Side-chain swaps in an antibody against acyl carrier protein

The target was a bacterial acyl carrier protein, a small, acidic protein that carries growing acyl chains.

Target sequence: MFEKLKDMICEYVEVDKNAVTENSRFVEDLGFTSYDFMSMIGELEDTYDIEVEERQAAEIRTVGEAVRYIESLQD

Starting antibody Fv: VH: QVQLVQSGAEVKKPGASVKVSCKASGYTFTDYIMHWVRQAPGQGLEWMGRINPDIGGTKYAPRLQDRVTMTRDTSTSTVYMELSSLRSEDTAVYYCARQDYKSKPDYWGQGTTVTVSS VL: DVVMTQSPLSLPVTLGQPASISCKSSQSLLRSSGNTYLHWFQQRPGQSPRRLIYKVSNRVSGVPDRFSGSGSGTDFTLKISRVEAEDVGVYYCMQSKLHPRTFGQGTRLEIK

Predicted starting complex, target first:
């Protein structure tokens, strides 16, 4: 999951994939806008056939938090 | 180049089972969910279900969940769809389709015709 | 299940003229993320389906720019600005917001 999420992140923002860690923050470290984040959520929902809850998504700050949440939704 | 190659046409009697294969090549098999969609003659498309080939997890359309089983073999990059207790209404072309990704082209198998006749 | 209703079901069009296909869903396809999970597919005679438009208005790579999608909530439209002979086939809308994924009945586009 982490490697796949890094690939997706690099499609939204210009960052070095190898510099992305679980502690990387989407807004502060990677430069995501709210629009970028919501767009990526939509792509994750399609790609993994999952539904992301808005309240849970609003609590995600780091790549590691996103990985753990997405993995909890996969069957 | 990405390819999805399905097994050949099948003719079955009511009550039998059919197992259709879909062999993937040209990409990392475990990275993409595989869907199954069928189309009865002269009719529209019906989503049957999907499998995550990495973990083997499945979801099926509620109408079919008692009769459909999807499996995969990661060593041969192949997914399988088995439909049991066949009825005449199961006569259709069965497609595998790889999960799409943003603006990239989608990929579908060539289709497998399954005919159920008494 | 989410019911997807297309109109018209048969659409004869003169070459070079515009075509418009409506798709209505029985419930909103919008999720809280702001994404709307409505997609359009084309099936040419004797071929497998292929995706044209994803998430309402985004064109798949390689799809001609004469194809465009619009709409929101429950009402969606596929437009072809100038129909060409290669556009003959059946067009389906599909929703992926809820399981099971469901398709419209299809709109058969023919050249008259």
């Amino acid at each position: 999951m982490f490697e796949k999420l890094k690939d997706m992140i690099c499609e939204y923002v210009e960052v070095d994939k190898n510099a992305v860690t679980e502690n990387s923050r989407f807004v502060e470290d990677l430069g995501f806008t709210s629009y970028d984040f919501m767009s990526m959520i939509g792509e994750l929902e399609d790609t993994y056939d999952i539904e992301v809850e808005e309240r849970q998504a609003a609590e995600i700050r780091t790549v590691g938090e996103a990985v753990r949440y997405i993995e909890s939704l996969q069957d | 180049q990405v390819q999805l190659v399905q097994s050949g046409a099948e003719v079955k009697k009511p009550g039998a089972s059919v197992k259709v294969s879909c062999k993937a090549s040209g990409y990392t098999f475990t990275d993409y969910i595989m869907h199954w969609v069928r189309q009865a003659p002269g009719q529209g498309l019906e989503w049957m279900g999907r499998i995550n080939p990495d973990i083997g997890g499945t979801k099926y359309a509620p109408r079919l969940q008692d009769r459909v089983t999807m499996t995969r073999d990661t060593s041969t990059s192949t997914v399988y769809m088995e439909l049991s207790s066949l009825r005449s209404e199961d006569t259709a072309v069965y497609y595998c389709a790889r999960q799409d990704y943003k603006s990239k082209p989608d990929y579908w198998g060539q289709g497998t015709t399954v005919t159920v006749s008494s | 299940d989410v019911v997807m209703t297309q109109s018209p079901l048969s659409l004869p069009v003169t070459l070079g003229q515009p075509a418009s296909i409506s798709c209505k869903s029985s419930q909103s396809l919008l999720r809280s993320s702001g994404n709307t999970y409505l997609h359009w597919f084309q099936q040419r005679p004797g071929q497998s389906p292929r995706r044209l438009i994803y998430k309402v208005s985004n064109r798949v790579s390689g799809v001609p720019d004469r194809f465009s999608g619009s709409g929101s909530g429950t009402d969606f439209t596929l437009k072809i600005s100038r129909v060409e002979a290669e556009d003959v086939g059946v067009y389906y809308c599909m929703q992926s917001k809820l399981h099971p994924r469901t398709f419209g009945q299809g709109t058969r586009l023919e050249i008259k």

The site centred on the end of a target helix and the following loop, where E45, D46, D49 and E51 formed a negatively charged patch, with Y48, Q74 and D75 alongside. Antibody residues are marked heavy or light, unmarked residues belong to the target, and numbering is sequential along each chain. Every structure and binding outcome described here was computed rather than measured. Each round altered the best design so far, called the parent sequence.

In the first round, heavy R50Y + light S96Y was predicted to diminish binding. Heavy R50 had formed salt bridges with D49 and D75, while light S96 only grazed D46. The variant could not be placed reliably on the target, so its contacts were unknown. Losing a positive charge beside two carboxylates was a plausible cause, although the added bulk at light 96 may also have mattered. Neither swap was kept.

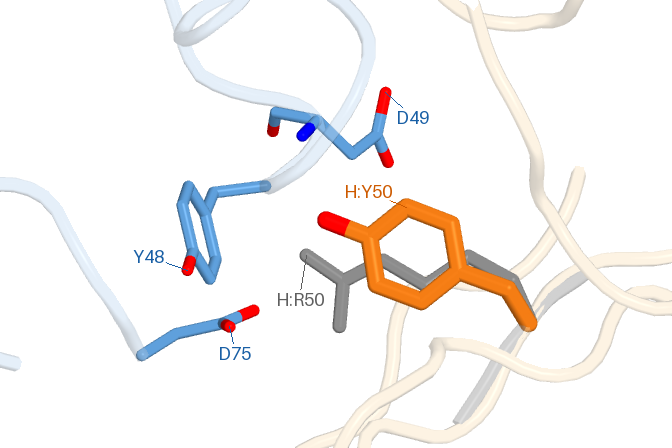
Heavy R50Y is overlaid on the earlier design's pose, with the old side chain gray, the new one orange, and target Y48, D49 and D75 blue. Throughout, dashed lines are the polar contacts of just the one model drawn; a bond that most other predictions lack is treated as absent in the text.

Round two, heavy Q99N + light R101H, was predicted to boost binding. Heavy Q99 had hydrogen-bonded to the backbone of D46 and rested against T47; the shorter asparagine bonded to the backbones of both. Light R101 had only brushed D46 and D49, whereas histidine made a hydrogen bond to D49. Heavy H35 and heavy R50 also gained contacts with D49. Better-placed hydrogen bonds probably helped, though neither swap could be credited alone. Both entered the parent sequence.

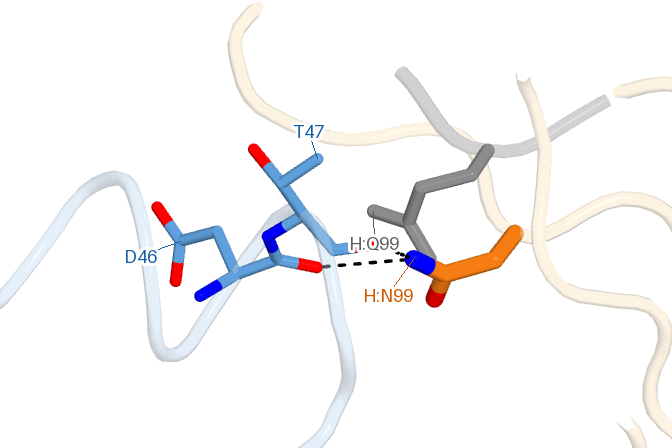
Heavy Q99N is shown with target D46 and T47.

Heavy Y101T + light L98V, in round three, was predicted to be tolerated, with no clear change in binding. The tyrosine had lain against D46 and T47, and threonine reached only D46. Valine settled against E51, which leucine had scarcely met. A small loss and a small gain may have cancelled, and the parent sequence stood.

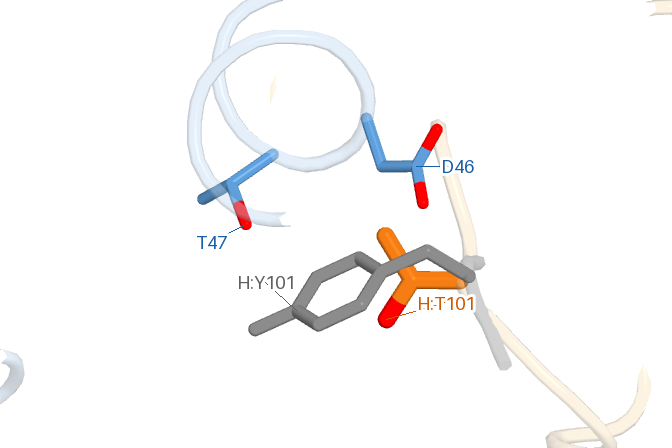
Heavy Y101T is shown with target D46 and T47.

Round four tried heavy H35Y, which was predicted to be damaging. Tyrosine preserved the histidine's packing against D49 and added a hydrogen bond to it. However, hydrogen bonds from heavy N99 to the T47 backbone and from light S33 to E45 disappeared. The larger ring may have gained its bond by shifting the rest of the interface, and it was not retained.

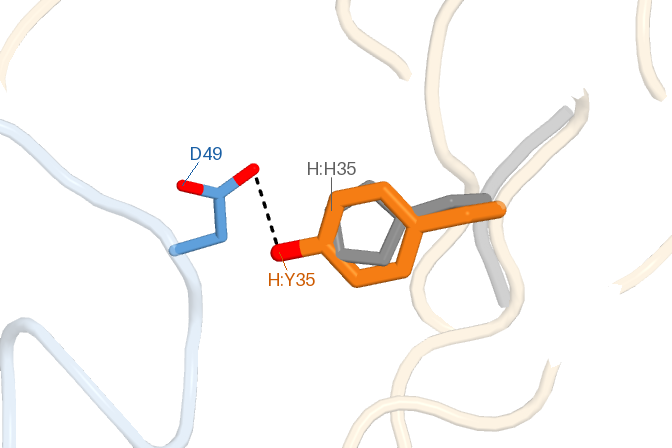
Heavy H35Y is shown beside target D49.

In round five, light Y37R was predicted to be advantageous. Tyrosine had hydrogen-bonded to E45. Arginine gave up that bond but still lay against E45, and it formed a salt bridge with D46. A positive charge appeared to suit these adjacent carboxylates better than a neutral hydroxyl, and the swap was carried forward.

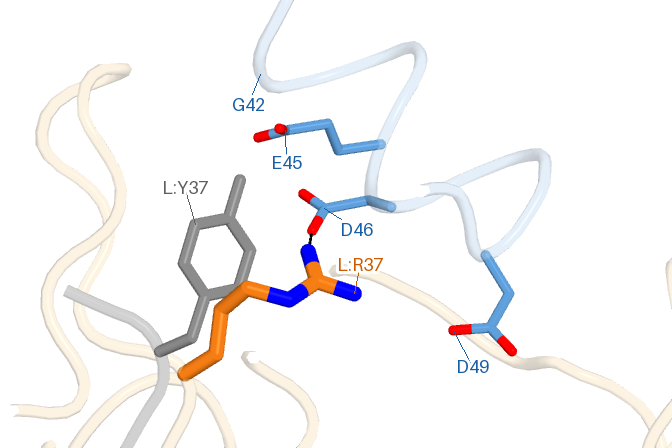
Light Y37R is shown among target G42, E45, D46 and D49.

Light R37E + light H99S, in round six, was predicted to diminish binding sharply. Glutamate replaced the salt bridge to D46 with a like charge close by. Light H99 had packed against and hydrogen-bonded to both D49 and E51, while serine held no lasting contact. Heavy N99 also lost both backbone bonds. Repulsion and the missing histidine could each have contributed, and the pair was discarded.

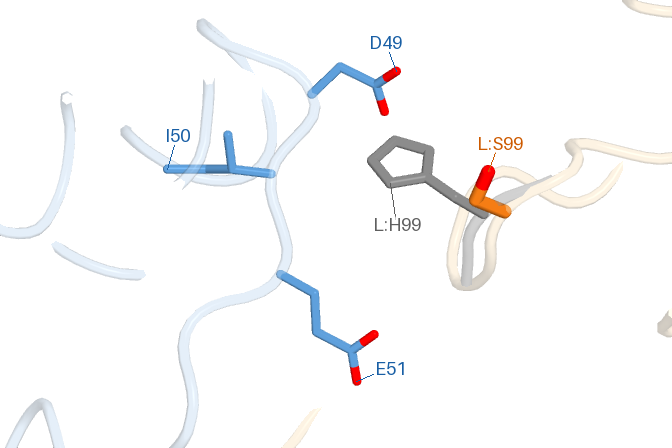
Light H99S is shown with target D49, I50 and E51.

Round seven combined heavy N52L + heavy Y101D and was predicted to be damaging. Leucine exchanged the asparagine's hydrogen bond to Q74 for packing against Y48 and Q74. Aspartate put a negative charge near D46, where the tyrosine ring had rested. The salt bridge from heavy D31 to K4 was among the further losses. The new packing seemingly failed to offset these costs, and the parent sequence was unchanged.

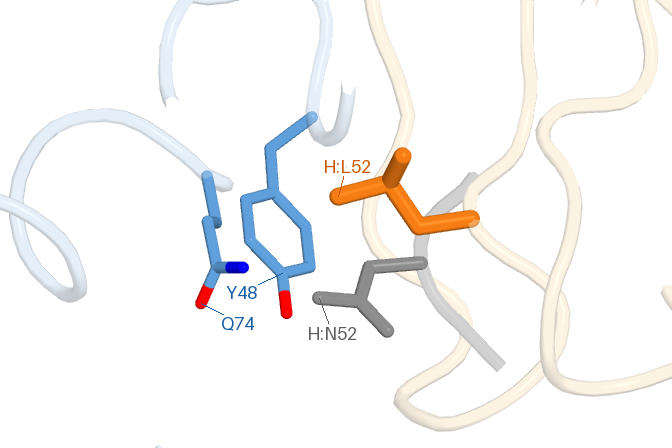
Heavy N52L is shown with target Y48 and Q74.

For light L98Y + light H99R, in round eight, binding was predicted to be greatly diminished. Neither new side chain kept a stable contact, so the histidine's bonds to D49 and E51 vanished. Salt bridges gained elsewhere, from heavy K59 to D75 and heavy K102 to E11, did not compensate. The rejected pair suggested that positive charge could not replace the histidine's fit, although the neighbouring tyrosine may have interfered too.

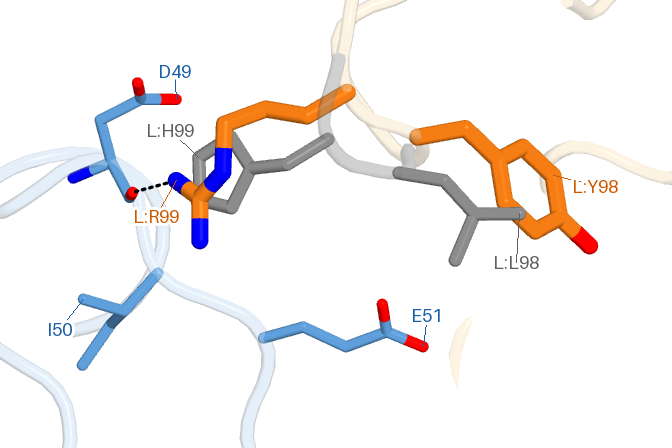
Light L98Y + light H99R is shown with target D49, I50 and E51.

Heavy I55M, in round nine, was predicted to be neutral. Methionine leaned on Q74 as isoleucine had, suggesting that either hydrophobic side chain could serve. The parent sequence kept isoleucine.

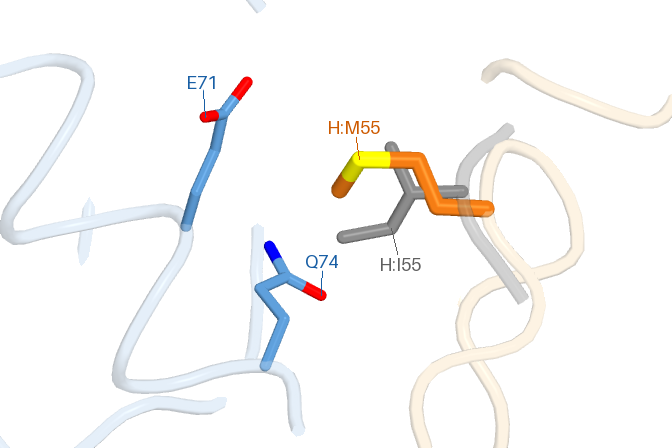
Heavy I55M is shown with target E71 and Q74.

Round ten brought heavy K102Q + light R37K, which was predicted to boost binding. At heavy 102, a salt bridge with E43 gave way to a hydrogen bond from glutamine to D46. At light 37, lysine kept the salt bridge with D46 but no longer lay against E45. Concentrating polar contacts on D46 may have helped, but the two effects were not separated. This variant became the parent sequence.

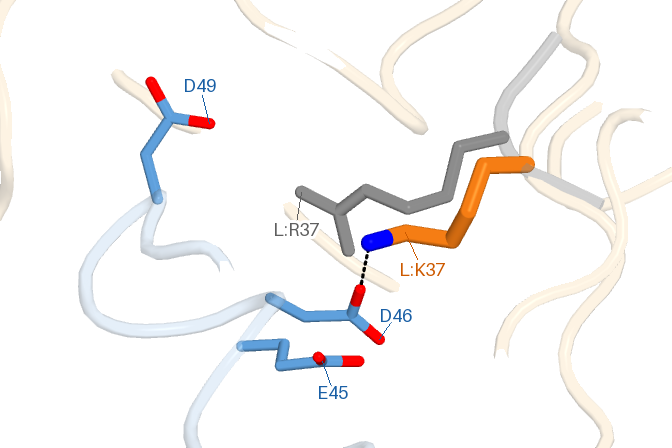
Light R37K is shown with target E45, D46 and D49.

In round eleven, heavy R50S + heavy Y101D was predicted to diminish binding. Arginine had held D49 through a salt bridge, packing and a backbone hydrogen bond; serine offered only a hydrogen bond. Aspartate lost the tyrosine's contacts with D46 and T47. Both swaps also made the antibody more negative, probably a poor match for this surface, and neither was adopted.

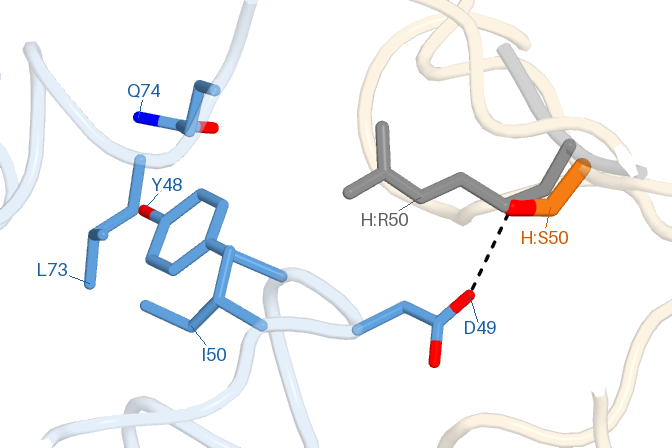
Heavy R50S is shown with target Y48, D49, I50, L73 and Q74.

Light L98K, in round twelve, was predicted to be tolerated without benefit. Like leucine, lysine only skimmed E51 and formed no salt bridge. Mere proximity to an acid was apparently not enough, and leucine stayed.

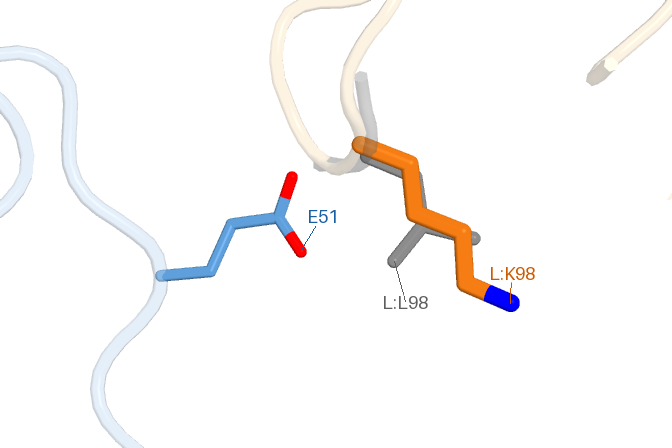
Light L98K is shown beside target E51.

Round thirteen tested light K37E, which was predicted to be severely damaging and was not kept. The salt bridge with D46 became a close approach of two negative charges. Heavy N99 lost its backbone bonds, and heavy Y101 came away from D46. Because this swap stood alone, it gave the clearest evidence that the charge at light 37 mattered.

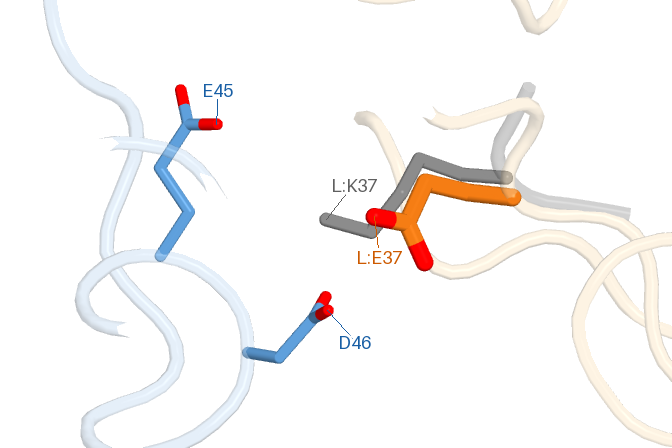
Light K37E is shown with target E45 and D46.

Heavy G57A + light H99D, in round fourteen, was predicted to diminish binding steeply. Alanine, like glycine, made only glancing contact near Q74. Aspartate abandoned the histidine's hydrogen bonds and brought a like charge close to D49. That made the light swap the likelier cause, though it was not isolated. The parent sequence stood.

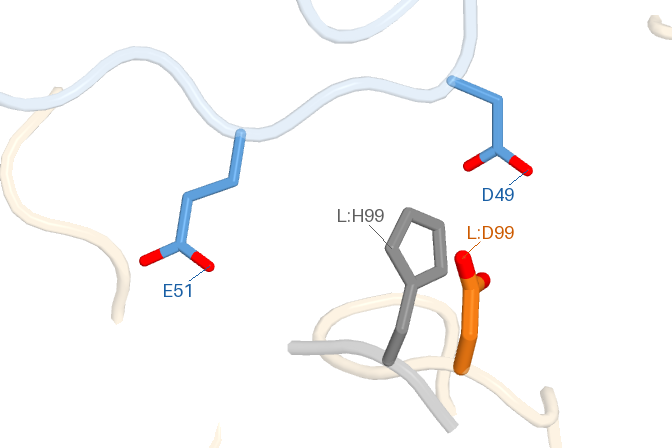
Light H99D is shown with target D49 and E51.

In round fifteen, heavy D31P + light K97Q was predicted to be highly damaging. Proline removed the salt bridge with K4 and only brushed the target, while glutamine lost the lysine's faint contact with E51. Heavy H35, heavy N52 and heavy N99 lost contacts too, perhaps because proline reshaped the first heavy binding loop. The pair was dropped.

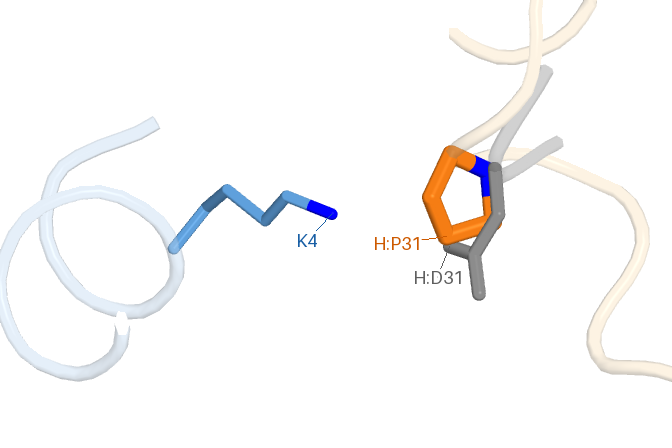
Heavy D31P is shown beside target K4.

The best design was therefore the one from round ten. Relative to the start it carried heavy Q99N + heavy K102Q + light Y37K + light R101H, which together were predicted to boost binding greatly.

Final sequence: VH: QVQLVQSGAEVKKPGASVKVSCKASGYTFTDYIMHWVRQAPGQGLEWMGRINPDIGGTKYAPRLQDRVTMTRDTSTSTVYMELSSLRSEDTAVYYCARNDYQSKPDYWGQGTTVTVSS VL: DVVMTQSPLSLPVTLGQPASISCKSSQSLLRSSGNTKLHWFQQRPGQSPRRLIYKVSNRVSGVPDRFSGSGSGTDFTLKISRVEAEDVGVYYCMQSKLHPHTFGQGTRLEIK

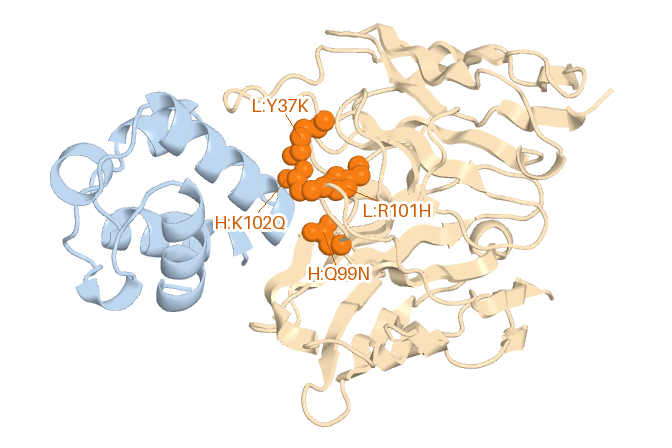
The whole final complex is shown with the target pale blue, the antibody pale orange, and side chains that differ from the start as orange spheres.

The predictions favored a binder that surrounded D46 and D49 with well-placed positive charges and hydrogen-bond donors. Around D46, this meant lysine or arginine at light 37, alongside light K55. The best design also used asparagine at heavy 99 to reach the D46 and T47 backbone, glutamine at heavy 102, and an uncharged packing residue at heavy 101. Around D49, the favored set was arginine at heavy 50 and histidines at heavy 35, light 99 and light 101, with light H99 also holding E51. Acidic side chains had a place opposite K4, at heavy 31 and heavy 54, while heavy 55 and light 98 allowed some variation.

The predictions disfavored acids facing D46 or D49 and a larger ring at heavy 35. Every variant that replaced heavy D31, heavy R50 or light H99 also fared worse, although each carried a second swap. Even on this acidic target, added positive charge was favored only where it reached a specific partner.